The target is FapA, the bacterial FruA-associating protein: MLYPEEHELQTPTQSLKDPHSAAKLRLQASLWLSRAQRELHDAIFLRDGSDESLERYYSARAELDSAEAYALMVAKALLQAG

Our starting binder is an antibody Fv: VH: QVQLVQSGAEVKKPGSSVKVSCKASGGSFDKYITSWVRQAPGQGLEWMGRISPFVDRTNYAQKFQGRVTITADKSTSTAYMELSSLRSEDTAVYYCAREKIYFTEDYFYLALEVWGQGTAVTVSS VL: DIQMTQSPSSLSASVGDRVTITCRASQSIGSNLSWYQQKPGKAPKLLIYAASSLGSGVPSRFSGSGSGTDFTLTITSLQPEDFATYYCQQDHTLQWTFGQGTKVEIK

The predicted pose of the binder on its target:
Amino acid sequence: MLYPEEHELQTPTQSLKDPHSAAKLRLQASLWLSRAQRELHDAIFLRDGSDESLERYYSARAELDSAEAYALMVAKALLQAG
Amino acid sequence: QVQLVQSGAEVKKPGSSVKVSCKASGGSFDKYITSWVRQAPGQGLEWMGRISPFVDRTNYAQKFQGRVTITADKSTSTAYMELSSLRSEDTAVYYCAREKIYFTEDYFYLALEVWGQGTAVTVSS
Amino acid sequence: DIQMTQSPSSLSASVGDRVTITCRASQSIGSNLSWYQQKPGKAPKLLIYAASSLGSGVPSRFSGSGSGTDFTLTITSLQPEDFATYYCQQDHTLQWTFGQGTKVEIK
């Protein structure tokens, strides 16, 4: 499994006026997006018509959706703190 | 907005190789999959292969396997397609194109959204 | 490889006509089907993706339908700029294939 554990991620409920916390949230969102995008590219290139390769696509898409949702949540929280 | 600019026309002898470049601007080059498609005079479109610089993977059409090499240089945002052991039937216009991933419900789809202007390659004695 | 067969190979039509082009896949491809327009001397242009979704900036007179093996591109009121060759393409497998093309000519 290539998904990050949920407890490995900081949430936007931390103080966002602290420059170090804001920087960590932006980094977390960026790293997750990068990993999810790479997984999607891998799933595209590993497609072979099998049920396993189809599941790989769906898993990669779900991970990308989660990463995008997290990045949006962080972006909104940082904009509101500013 | 992404633009793809290809290298100029080439005239080659049989048995030689050609390397066509495709420079991308206006986007994140490494996040895009680049495909190569050719079209012989008066003929239809023929997919040759693709590359993802992001994961450093390539995938080639079976017809060209062993003769085509697709590479990318992230520092110059440029993709390359090299075709070796050229024959007269390789005379064609060679296009690069950016694949776009479209998401609907539970599916994703790929299509060629942005195309380069094409590079004419003529193989003659 | 999945063969994509277009019908007709060519057709003649007048401005204002309704034009229908079909594309058949040799096996089911779900909705993994795109349509492209190409004018002489120009690169292809994406019209339709996912069988029925319009590409960016594509006029609403173009529409796509179908799923599985049988697909249709329709132009509801042909315009002078629509005289071109049209290609379908499947993205169901990694071995992408195009149809042989349908040339739409002025009559």
């Amino acid at each position: 499994m290539l998904y990050p554990e949920e407890h490995e991620l900081q949430t936007p409920t931390q103080s966002l006026k602290d420059p170090h916390s804001a920087a960590k949230l932006r980094l977390q969102a960026s790293l997750w997006l990068s990993r999810a995008q790479r997984e999607l590219h891998d799933a595209i290139f590993l497609r072979d018509g099998s049920d396993e390769s189809l599941e790989r696509y769906y898993s990669a898409r779900a991970e990308l959706d989660s990463a995008e949702a997290y990045a949006l949540m962080v972006a909104k929280a940082l904009l509101q703190a500013g | 907005q992404v633009q793809l600019v290809q290298s100029g026309a080439e005239v080659k002898k049989p048995g030689s190789s050609v390397k066509v470049s495709c420079k991308a601007s206006g986007g994140s080059f490494d996040k895009y999959i680049t495909s190569w498609v050719r079209q012989a005079p008066g003929q239809g479109l023929e997919w040759m292969g693709r590359i993802s610089p992001f994961v450093d993977r390539t995938n080639y059409a079976q017809k060209f396997q062993g003769r085509v090499t697709i590479t990318a240089d992230k520092s110059t945002s440029t993709a390359y397609m090299e075709l070796s052991s050229l024959r007269s039937e390789d005379t064609a216009v060679y296009y690069c194109a950016r694949e776009k991933i479209y998401f609907t419900e539970d599916y994703f789809y790929l299509a060629l959204e942005v195309w380069g202007q094409g590079t004419a390659v003529t193989v003659s004695s | 490889d999945i063969q994509m067969t277009q019908s007709p190979s060519s057709l003649s039509a007048s401005v204002g006509d309704r034009v229908t082009i079909t594309c058949r896949a040799s096996q089911s491809i779900g909705s993994n089907l795109s349509w492209y327009q190409q004018k002489p001397g120009k690169a292809p242009k994406l019209l339709i993706y996912a069988a029925s979704s319009l590409g960016s900036g594509v006029p609403s007179r173009f529409s796509g339908s179908g799923s599985g093996t049988d697909f249709t591109l329709t132009i509801t009121s042909l315009q002078p700029e629509d005289f071109a060759t049209y290609y379908c393409q499947q993205d169901h497998t990694l071995q992408w294939t195009f149809g042989q093309g349908t040339k739409v000519e002025i009559k």

The site is mostly helical, with a hydrophobic patch of Leu40, Ile44 and Phe45 among polar residues such as His41, Asp42, Arg47 and Arg61. Target residues carry no prefix, while H: and L: mark the antibody's heavy and light chains, each numbered sequentially.

At the start, CDR-H2 gathers around His41 and Phase45's stretch of helix, with H:Arg57 forming a salt bridge to Asp42. CDR-H3 covers Leu40 and Ile44, and the backbone of CDR-L3 hydrogen-bonds to Arg47. All the structures and outcomes we discuss come from computer prediction, with nothing measured at the bench.

## Trial 1: H:33 and H:103

We begin with H:Ile33 to Met and H:Phe103 to Val, a pair that is expected to hurt. The isoleucine lies against His41, Ile44 and Phe45, and the phenylalanine against Leu40 and Arg61. The variant cannot be placed reliably on the target, so its contacts are unknown. A more flexible chain at one position and a smaller one at the other may loosen the fit.

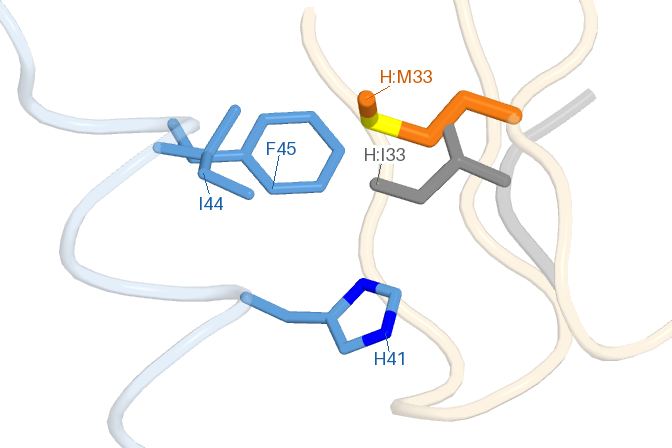
H:Ile33 to Met, with the old side chain in gray, the new one in orange, and target residues His41, Ile44 and Phe45 in blue. In every panel, a dashed line is a polar contact in that particular model; only those that persist from model to model count as bonds in the text.

## Trial 2: H:52 and H:103

Changing H:Ser52 to Leu and H:Phe103 to Tyr is predicted to be deleterious. The small serine hydrogen-bonds to His41 and sits against Phe45. Leucine cannot make that bond and needs more room, while tyrosine adds a hydroxyl to the ring beside Leu40. With no dependable structure, we cannot assign the loss to either.

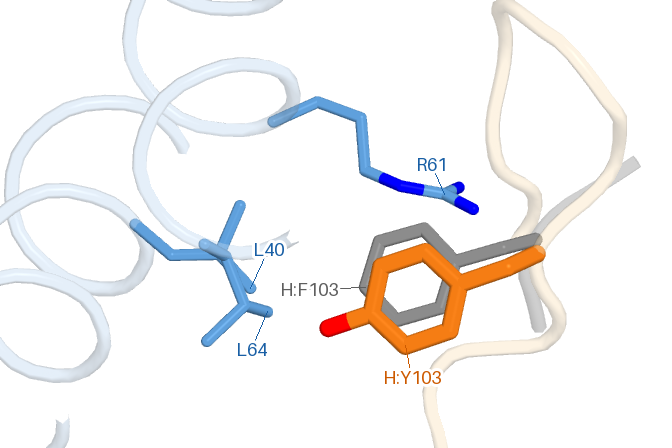
H:Phe103 to Tyr, overlaid on the earlier pose beside Leu40, Arg61 and Leu64.

## Trial 3: H:52 and H:108

Next come H:Ser52 to Gln and H:Phe108 to Ile, together expected to hurt. The new arrangement is uncertain. Glutamine is polar but may be too long for the serine's place beside His41, and isoleucine lacks the broad ring that rests on Ile44 and Tyr57.

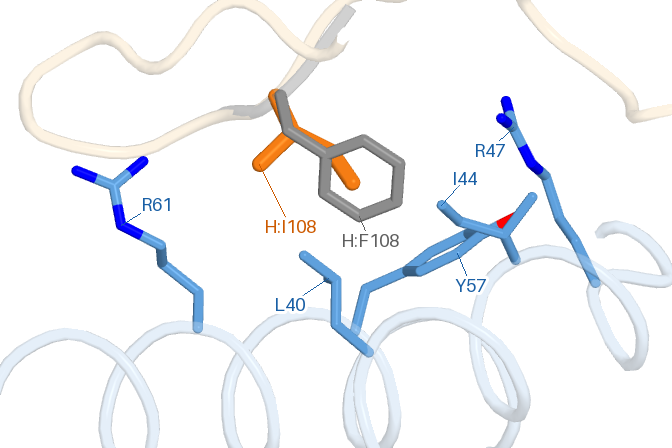
H:Phe108 to Ile on the earlier pose, with target residues including Ile44, Arg47 and Tyr57.

## Trial 4: H:33 and L:91

For H:Ile33 to Gly with L:Asp91 to Glu, the predicted effect is deleterious. Glycine removes the side chain that meets His41, Ile44 and Phe45, possibly leaving a gap. L:Asp91 holds Arg47 through its backbone, which glutamate could also do, but the model is too unsure to show whether it does.

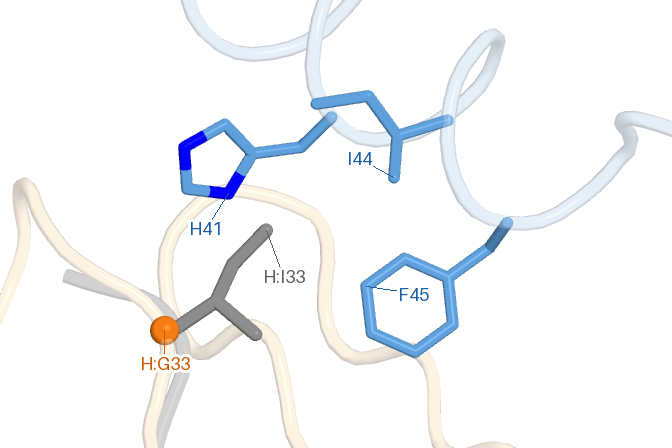
H:Ile33 to Gly, superimposed on the earlier pose near His41, Ile44 and Phe45.

## Trial 5: H:57 and H:105

H:Arg57 to Asn and H:Glu105 to Leu are jointly expected to hurt. The arginine pairs with Asp42 and leans on Phe45, whereas the glutamate only grazes Arg61. No clear binding mode emerges, but a short, neutral asparagine cannot keep the salt bridge, which is a plausible cost.

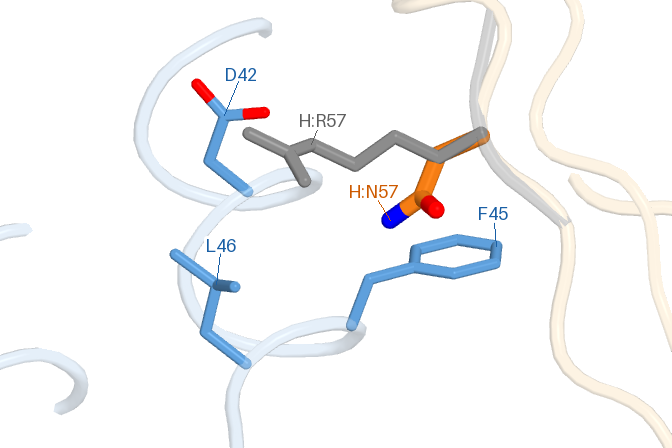
H:Arg57 to Asn, set into the earlier pose with Asp42, Phe45 and Leu46.

## Trial 6: H:105 and H:112

Now we take H:Glu105 to His and H:Leu112 to Met, and the pair is predicted to be beneficial. Position H:105 goes from brushing Arg61 to hydrogen-bonding with it through the backbone. Neither residue at H:112 has a lasting target contact.

Elsewhere, H:Tyr107 gains a hydrogen bond to Arg47, H:Ile101 reaches His41, and H:Phe103 reaches Ile44. In exchange, H:Lys31 loses its backbone bond to His41, and H:Ile33 leaves His41 and Ile44. This suggests that CDR-H3 settles differently, though either substitution could be responsible. We carry both forward in the best design so far.

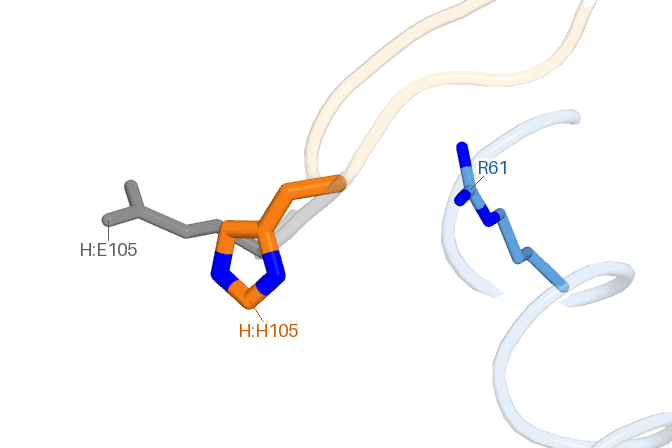
H:Glu105 to His beside the target's Arg61.

## Trial 7: H:55 and H:57

On this new background, H:Val55 to Pro with H:Arg57 to Gly is expected to hurt badly. The valine touches Arg38, His41 and Asp42, and the arginine bridges to Asp42 while lying across Phe45 and Leu46. We have no trustworthy structure afterward, but glycine removes both charge and packing surface, and proline may distort the loop.

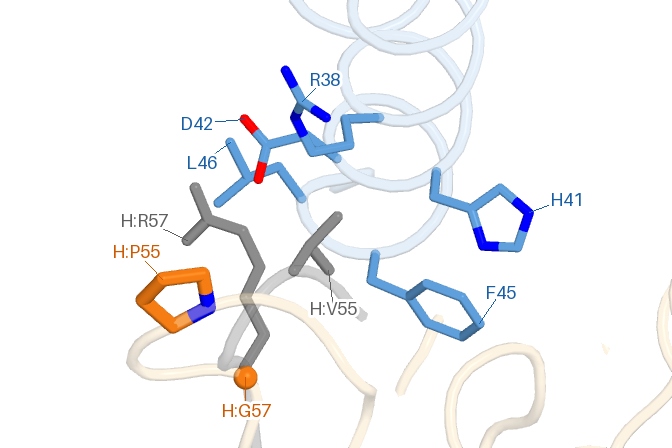
H:Val55 to Pro and H:Arg57 to Gly on the earlier pose, with Arg38, His41, Asp42, Phe45 and Leu46.

## Trial 8: H:103 and L:32

Combining H:Phe103 to Tyr with L:Asn32 to Gln is predicted to be deleterious. In the best design so far, the phenylalanine covers Leu40 and Ile44, and the asparagine just reaches Arg47. Both substitutions are conservative and the variant's placement is unresolved, so the contacts do not explain this result.

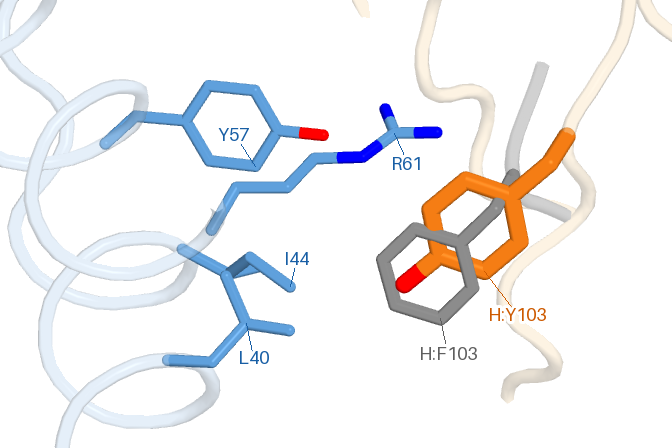
H:Phe103 to Tyr, laid over the earlier pose among Leu40, Ile44, Tyr57 and Arg61.

## Trial 9: H:52 and H:105

With H:Ser52 to Gly and H:His105 to Tyr, the prediction is strongly deleterious. Beforehand, the serine contacts Phe45 and the histidine's backbone bonds to Arg61; afterward, neither position can be located with confidence. Glycine may make CDR-H2 too flexible, or the larger tyrosine may shift CDR-H3.

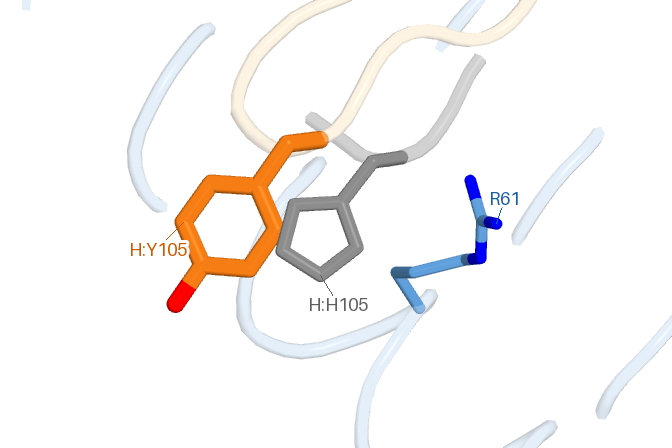
H:His105 to Tyr next to the target's Arg61.

## Trial 10: H:50 and H:103

H:Arg50 to Tyr, together with H:Phe103 to Asp, is expected to hurt a great deal. The arginine rests against Phe45, and the phenylalanine against Leu40 and Ile44. Although the new geometry is unclear, a short, charged aspartate is probably a poor partner for those hydrophobic residues. The tyrosine may also fit poorly beside Phe45.

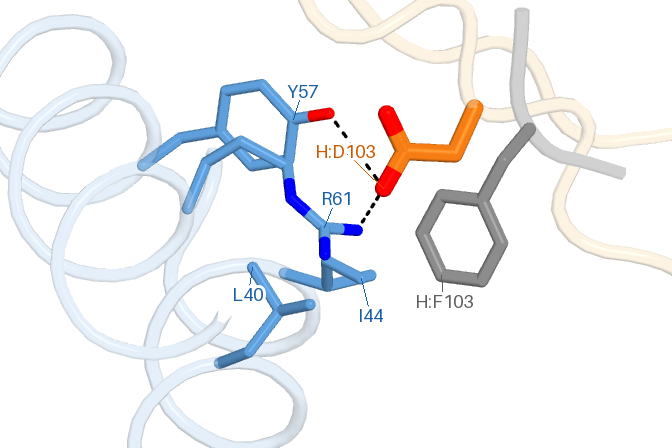
H:Phe103 to Asp with Leu40, Ile44, Tyr57 and Arg61.

## Trial 11: H:52 and H:54

Here the substitutions are H:Ser52 to Pro and H:Phe54 to Leu, predicted to be highly deleterious. The serine adjoins Phe45, and the phenylalanine spreads over Gln37, Arg38 and His41. Lacking a reliable complex, we can only infer that proline strains the loop or that leucine covers the helix less well than a flat ring.

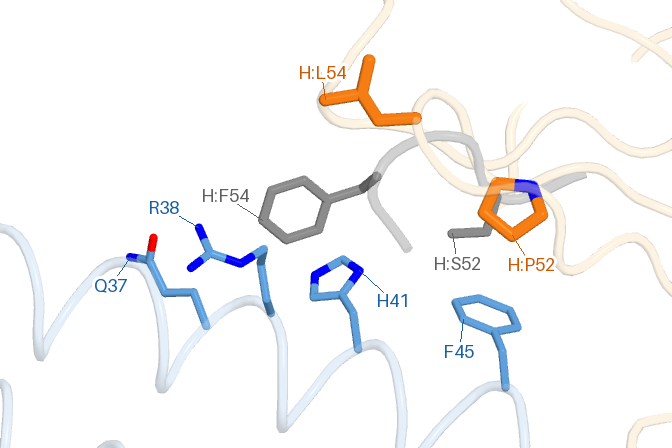
H:Ser52 to Pro and H:Phe54 to Leu on the earlier pose, near Gln37, Arg38, His41 and Phe45.

## Trial 12: H:52 and H:54

At the same positions, H:Ser52 to Arg and H:Phe54 to Trp are expected to hurt severely. Both side chains grow where the originals already meet the helix between Gln37 and Phe45. Crowding is a reasonable guess, though the model settles on no firm arrangement.

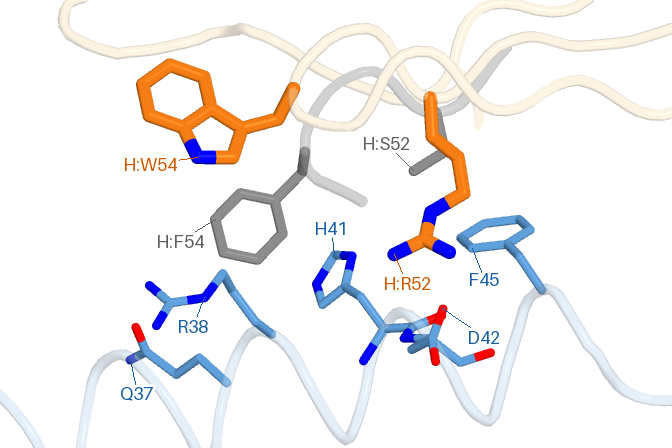
H:Ser52 to Arg and H:Phe54 to Trp, overlaid on the earlier pose with Gln37, Arg38, His41, Asp42 and Phe45.

## Trial 13: H:29 and H:57

Taking H:Phe29 to Asp and H:Arg57 to His has a large deleterious effect in the prediction. The variant's contacts cannot be read, but histidine, shorter and mostly uncharged, is unlikely to replace the arginine's bridge to Asp42. H:Phe29 has no stable target contact. A phenylalanine there commonly supports CDR-H1 from within, so aspartate could harm the antibody itself.

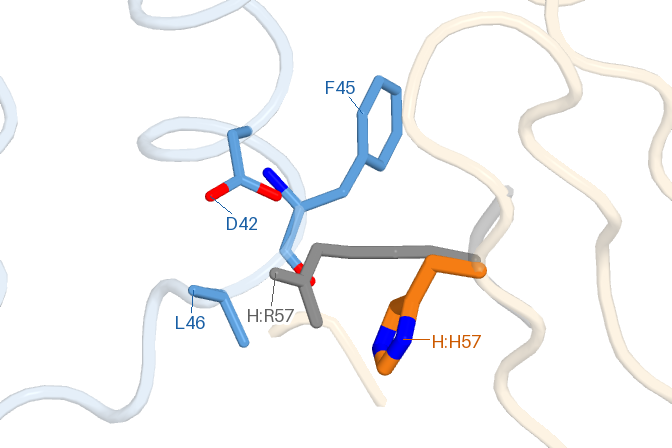
H:Arg57 to His, placed on the earlier pose beside Asp42, Phe45 and Leu46.

## Trial 14: H:57 and H:105

The pairing of H:Arg57 to Gly with H:His105 to Asp is expected to hurt substantially. Glycine gives up the side chain that meets Asp42, Phe45 and Leu46. Aspartate might seem suited to Arg61, but the existing bond there uses the backbone, and no credible structure shows a new salt bridge. Every variant replacing H:Arg57 has fared worse, though always with a second substitution.

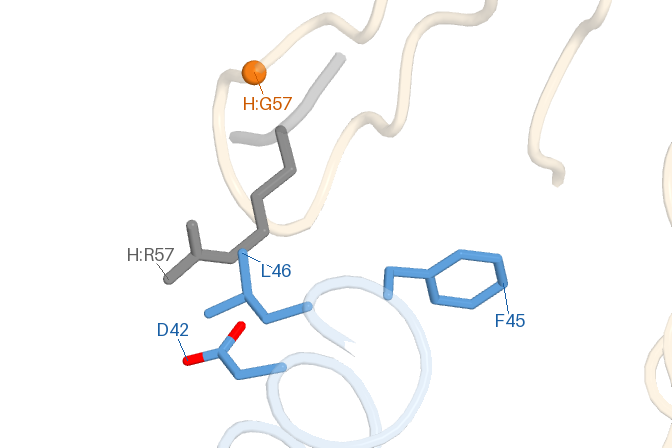
H:Arg57 to Gly near Asp42, Phe45 and Leu46.

## Trial 15: H:50 and H:104

H:Arg50 to Tyr returns alongside H:Thr104 to Trp, and the result is predicted to be strongly deleterious. The threonine's backbone hydrogen-bonds to Arg61, and a bulky tryptophan could disturb that part of the loop. Replacing the arginine beside Phe45 may be a cost shared with trial 10. The modelled complex is too uncertain to tell.

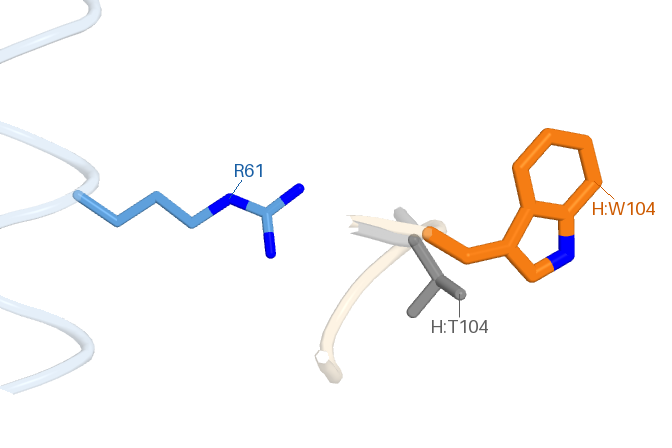
H:Thr104 to Trp, superimposed on the earlier pose by Arg61.

## Trial 16: H:54 and H:108

We next change H:Phe54 to Asp and H:Phe108 to Trp, which is expected to hurt greatly. Aspartate could in principle attract Arg38, but it sacrifices the ring covering Gln37, Arg38 and His41. Tryptophan may be too large for the space among Ile44, Arg47 and Tyr57. Neither idea can be checked, since the variant has no well-defined placement.

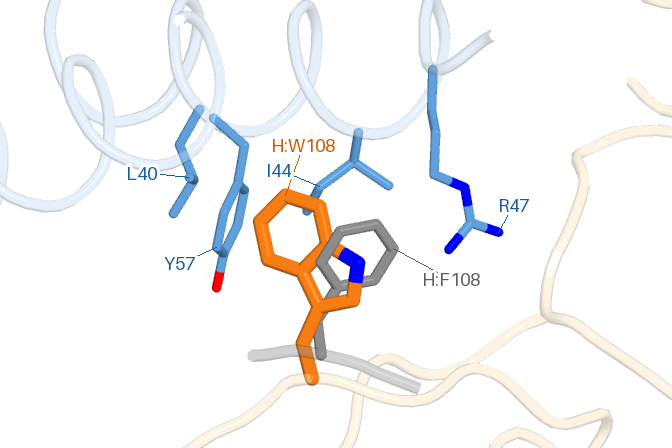
H:Phe108 to Trp on the earlier pose, among Leu40, Ile44, Arg47 and Tyr57.

## Trial 17: H:103 and L:91

H:Phe103 to Tyr, this time with L:Asp91 to Ser, is predicted to be strongly beneficial. The tyrosine stays on Ile44 but leaves Leu40, and the serine preserves the backbone bond to Arg47. The gains lie elsewhere: H:Arg50 hydrogen-bonds to the backbone of Phe45, H:Asn59 meets Phe45, and H:Arg57 adds packing against Asp42. Meanwhile H:Ile101 loses His41, and H:Leu110 and L:Leu94 lose Phe45.

The same tyrosine appears in the losing pairs of trials 2 and 8, so its partner seems to matter. Perhaps the smaller, neutral serine lets the interface reseat, but neither substitution is tested alone. Both join the best design so far.

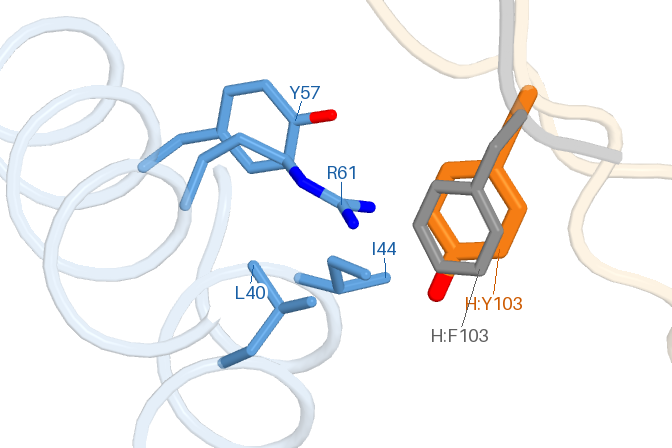
H:Phe103 to Tyr with the target's Leu40, Ile44, Tyr57 and Arg61.

## Trial 18: H:106 and L:93

Changing H:Asp106 to Pro and L:Thr93 to Pro is expected to hurt considerably. The light-chain proline keeps the threonine's contact with Asp48 and adds Gly49. At H:106, however, the backbone bond to Tyr58 gives way to faint contact with Tyr57 and Tyr58, and neighbouring H:Tyr107 loses Arg47, Leu54 and Tyr57. Proline restricts the backbone and has no amide hydrogen, so it may pull this part of CDR-H3 out of position. Neither substitution is kept.

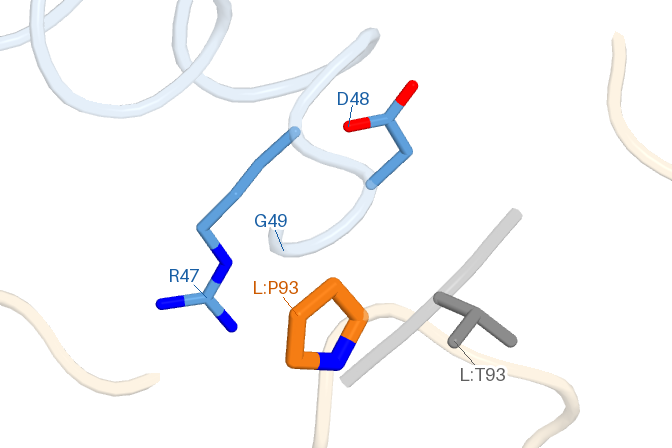
L:Thr93 to Pro beside Arg47, Asp48 and Gly49.

## What FapA asks of a binder

The best design overall comes from trial 17 and is predicted to be far better than the start. It carries H:Phe103 to Tyr, H:Glu105 to His, H:Leu112 to Met and L:Asp91 to Ser.

Here is its sequence: VH: QVQLVQSGAEVKKPGSSVKVSCKASGGSFDKYITSWVRQAPGQGLEWMGRISPFVDRTNYAQKFQGRVTITADKSTSTAYMELSSLRSEDTAVYYCAREKIYYTHDYFYLAMEVWGQGTAVTVSS VL: DIQMTQSPSSLSASVGDRVTITCRASQSIGSNLSWYQQKPGKAPKLLIYAASSLGSGVPSRFSGSGSGTDFTLTITSLQPEDFATYYCQQSHTLQWTFGQGTKVEIK

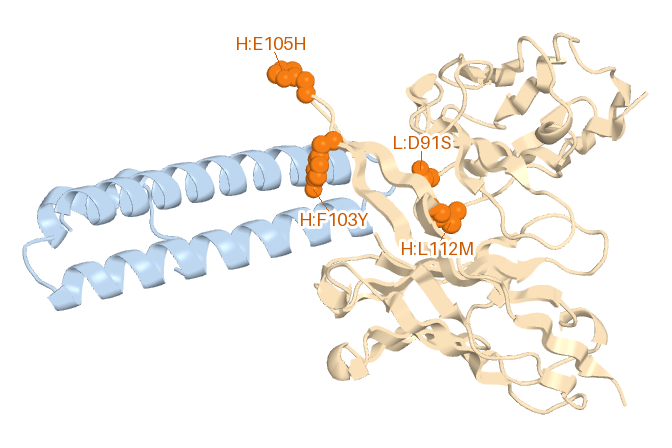
The whole final complex, with the target in pale blue, the binder in pale orange, and side chains that differ from the start as orange spheres.

Because substitutions come in pairs, the lessons for single positions are inferences. In CDR-H2, the predictions favor keeping a long, positive arginine at H:57 for Asp42, an arginine at H:50 for Phase45, a small serine at H:52 by His41, and hydrophobic H:Phe54 and H:Val55 along the helix. H:Ile33 adds nonpolar contact from CDR-H1.

In CDR-H3, they favor hydrophobic and aromatic cover for Ile44 from H:Ile101, H:Tyr103 and H:Phe108, with H:Tyr107 reaching Arg47, Leu54 and Tyr57. The light chain holds Arg47 through L:Asn32 and the backbones of L:Ser91 and L:His92, so no acidic side chain appears necessary at L:91.

The predictions argue against losing the salt bridge, adding bulk at H:52, replacing contacting rings with aspartate, and putting glycine or proline into these loops. The gains they favor leave the CDR-H2 sequence intact and come with changed contacts well beyond the substituted residues.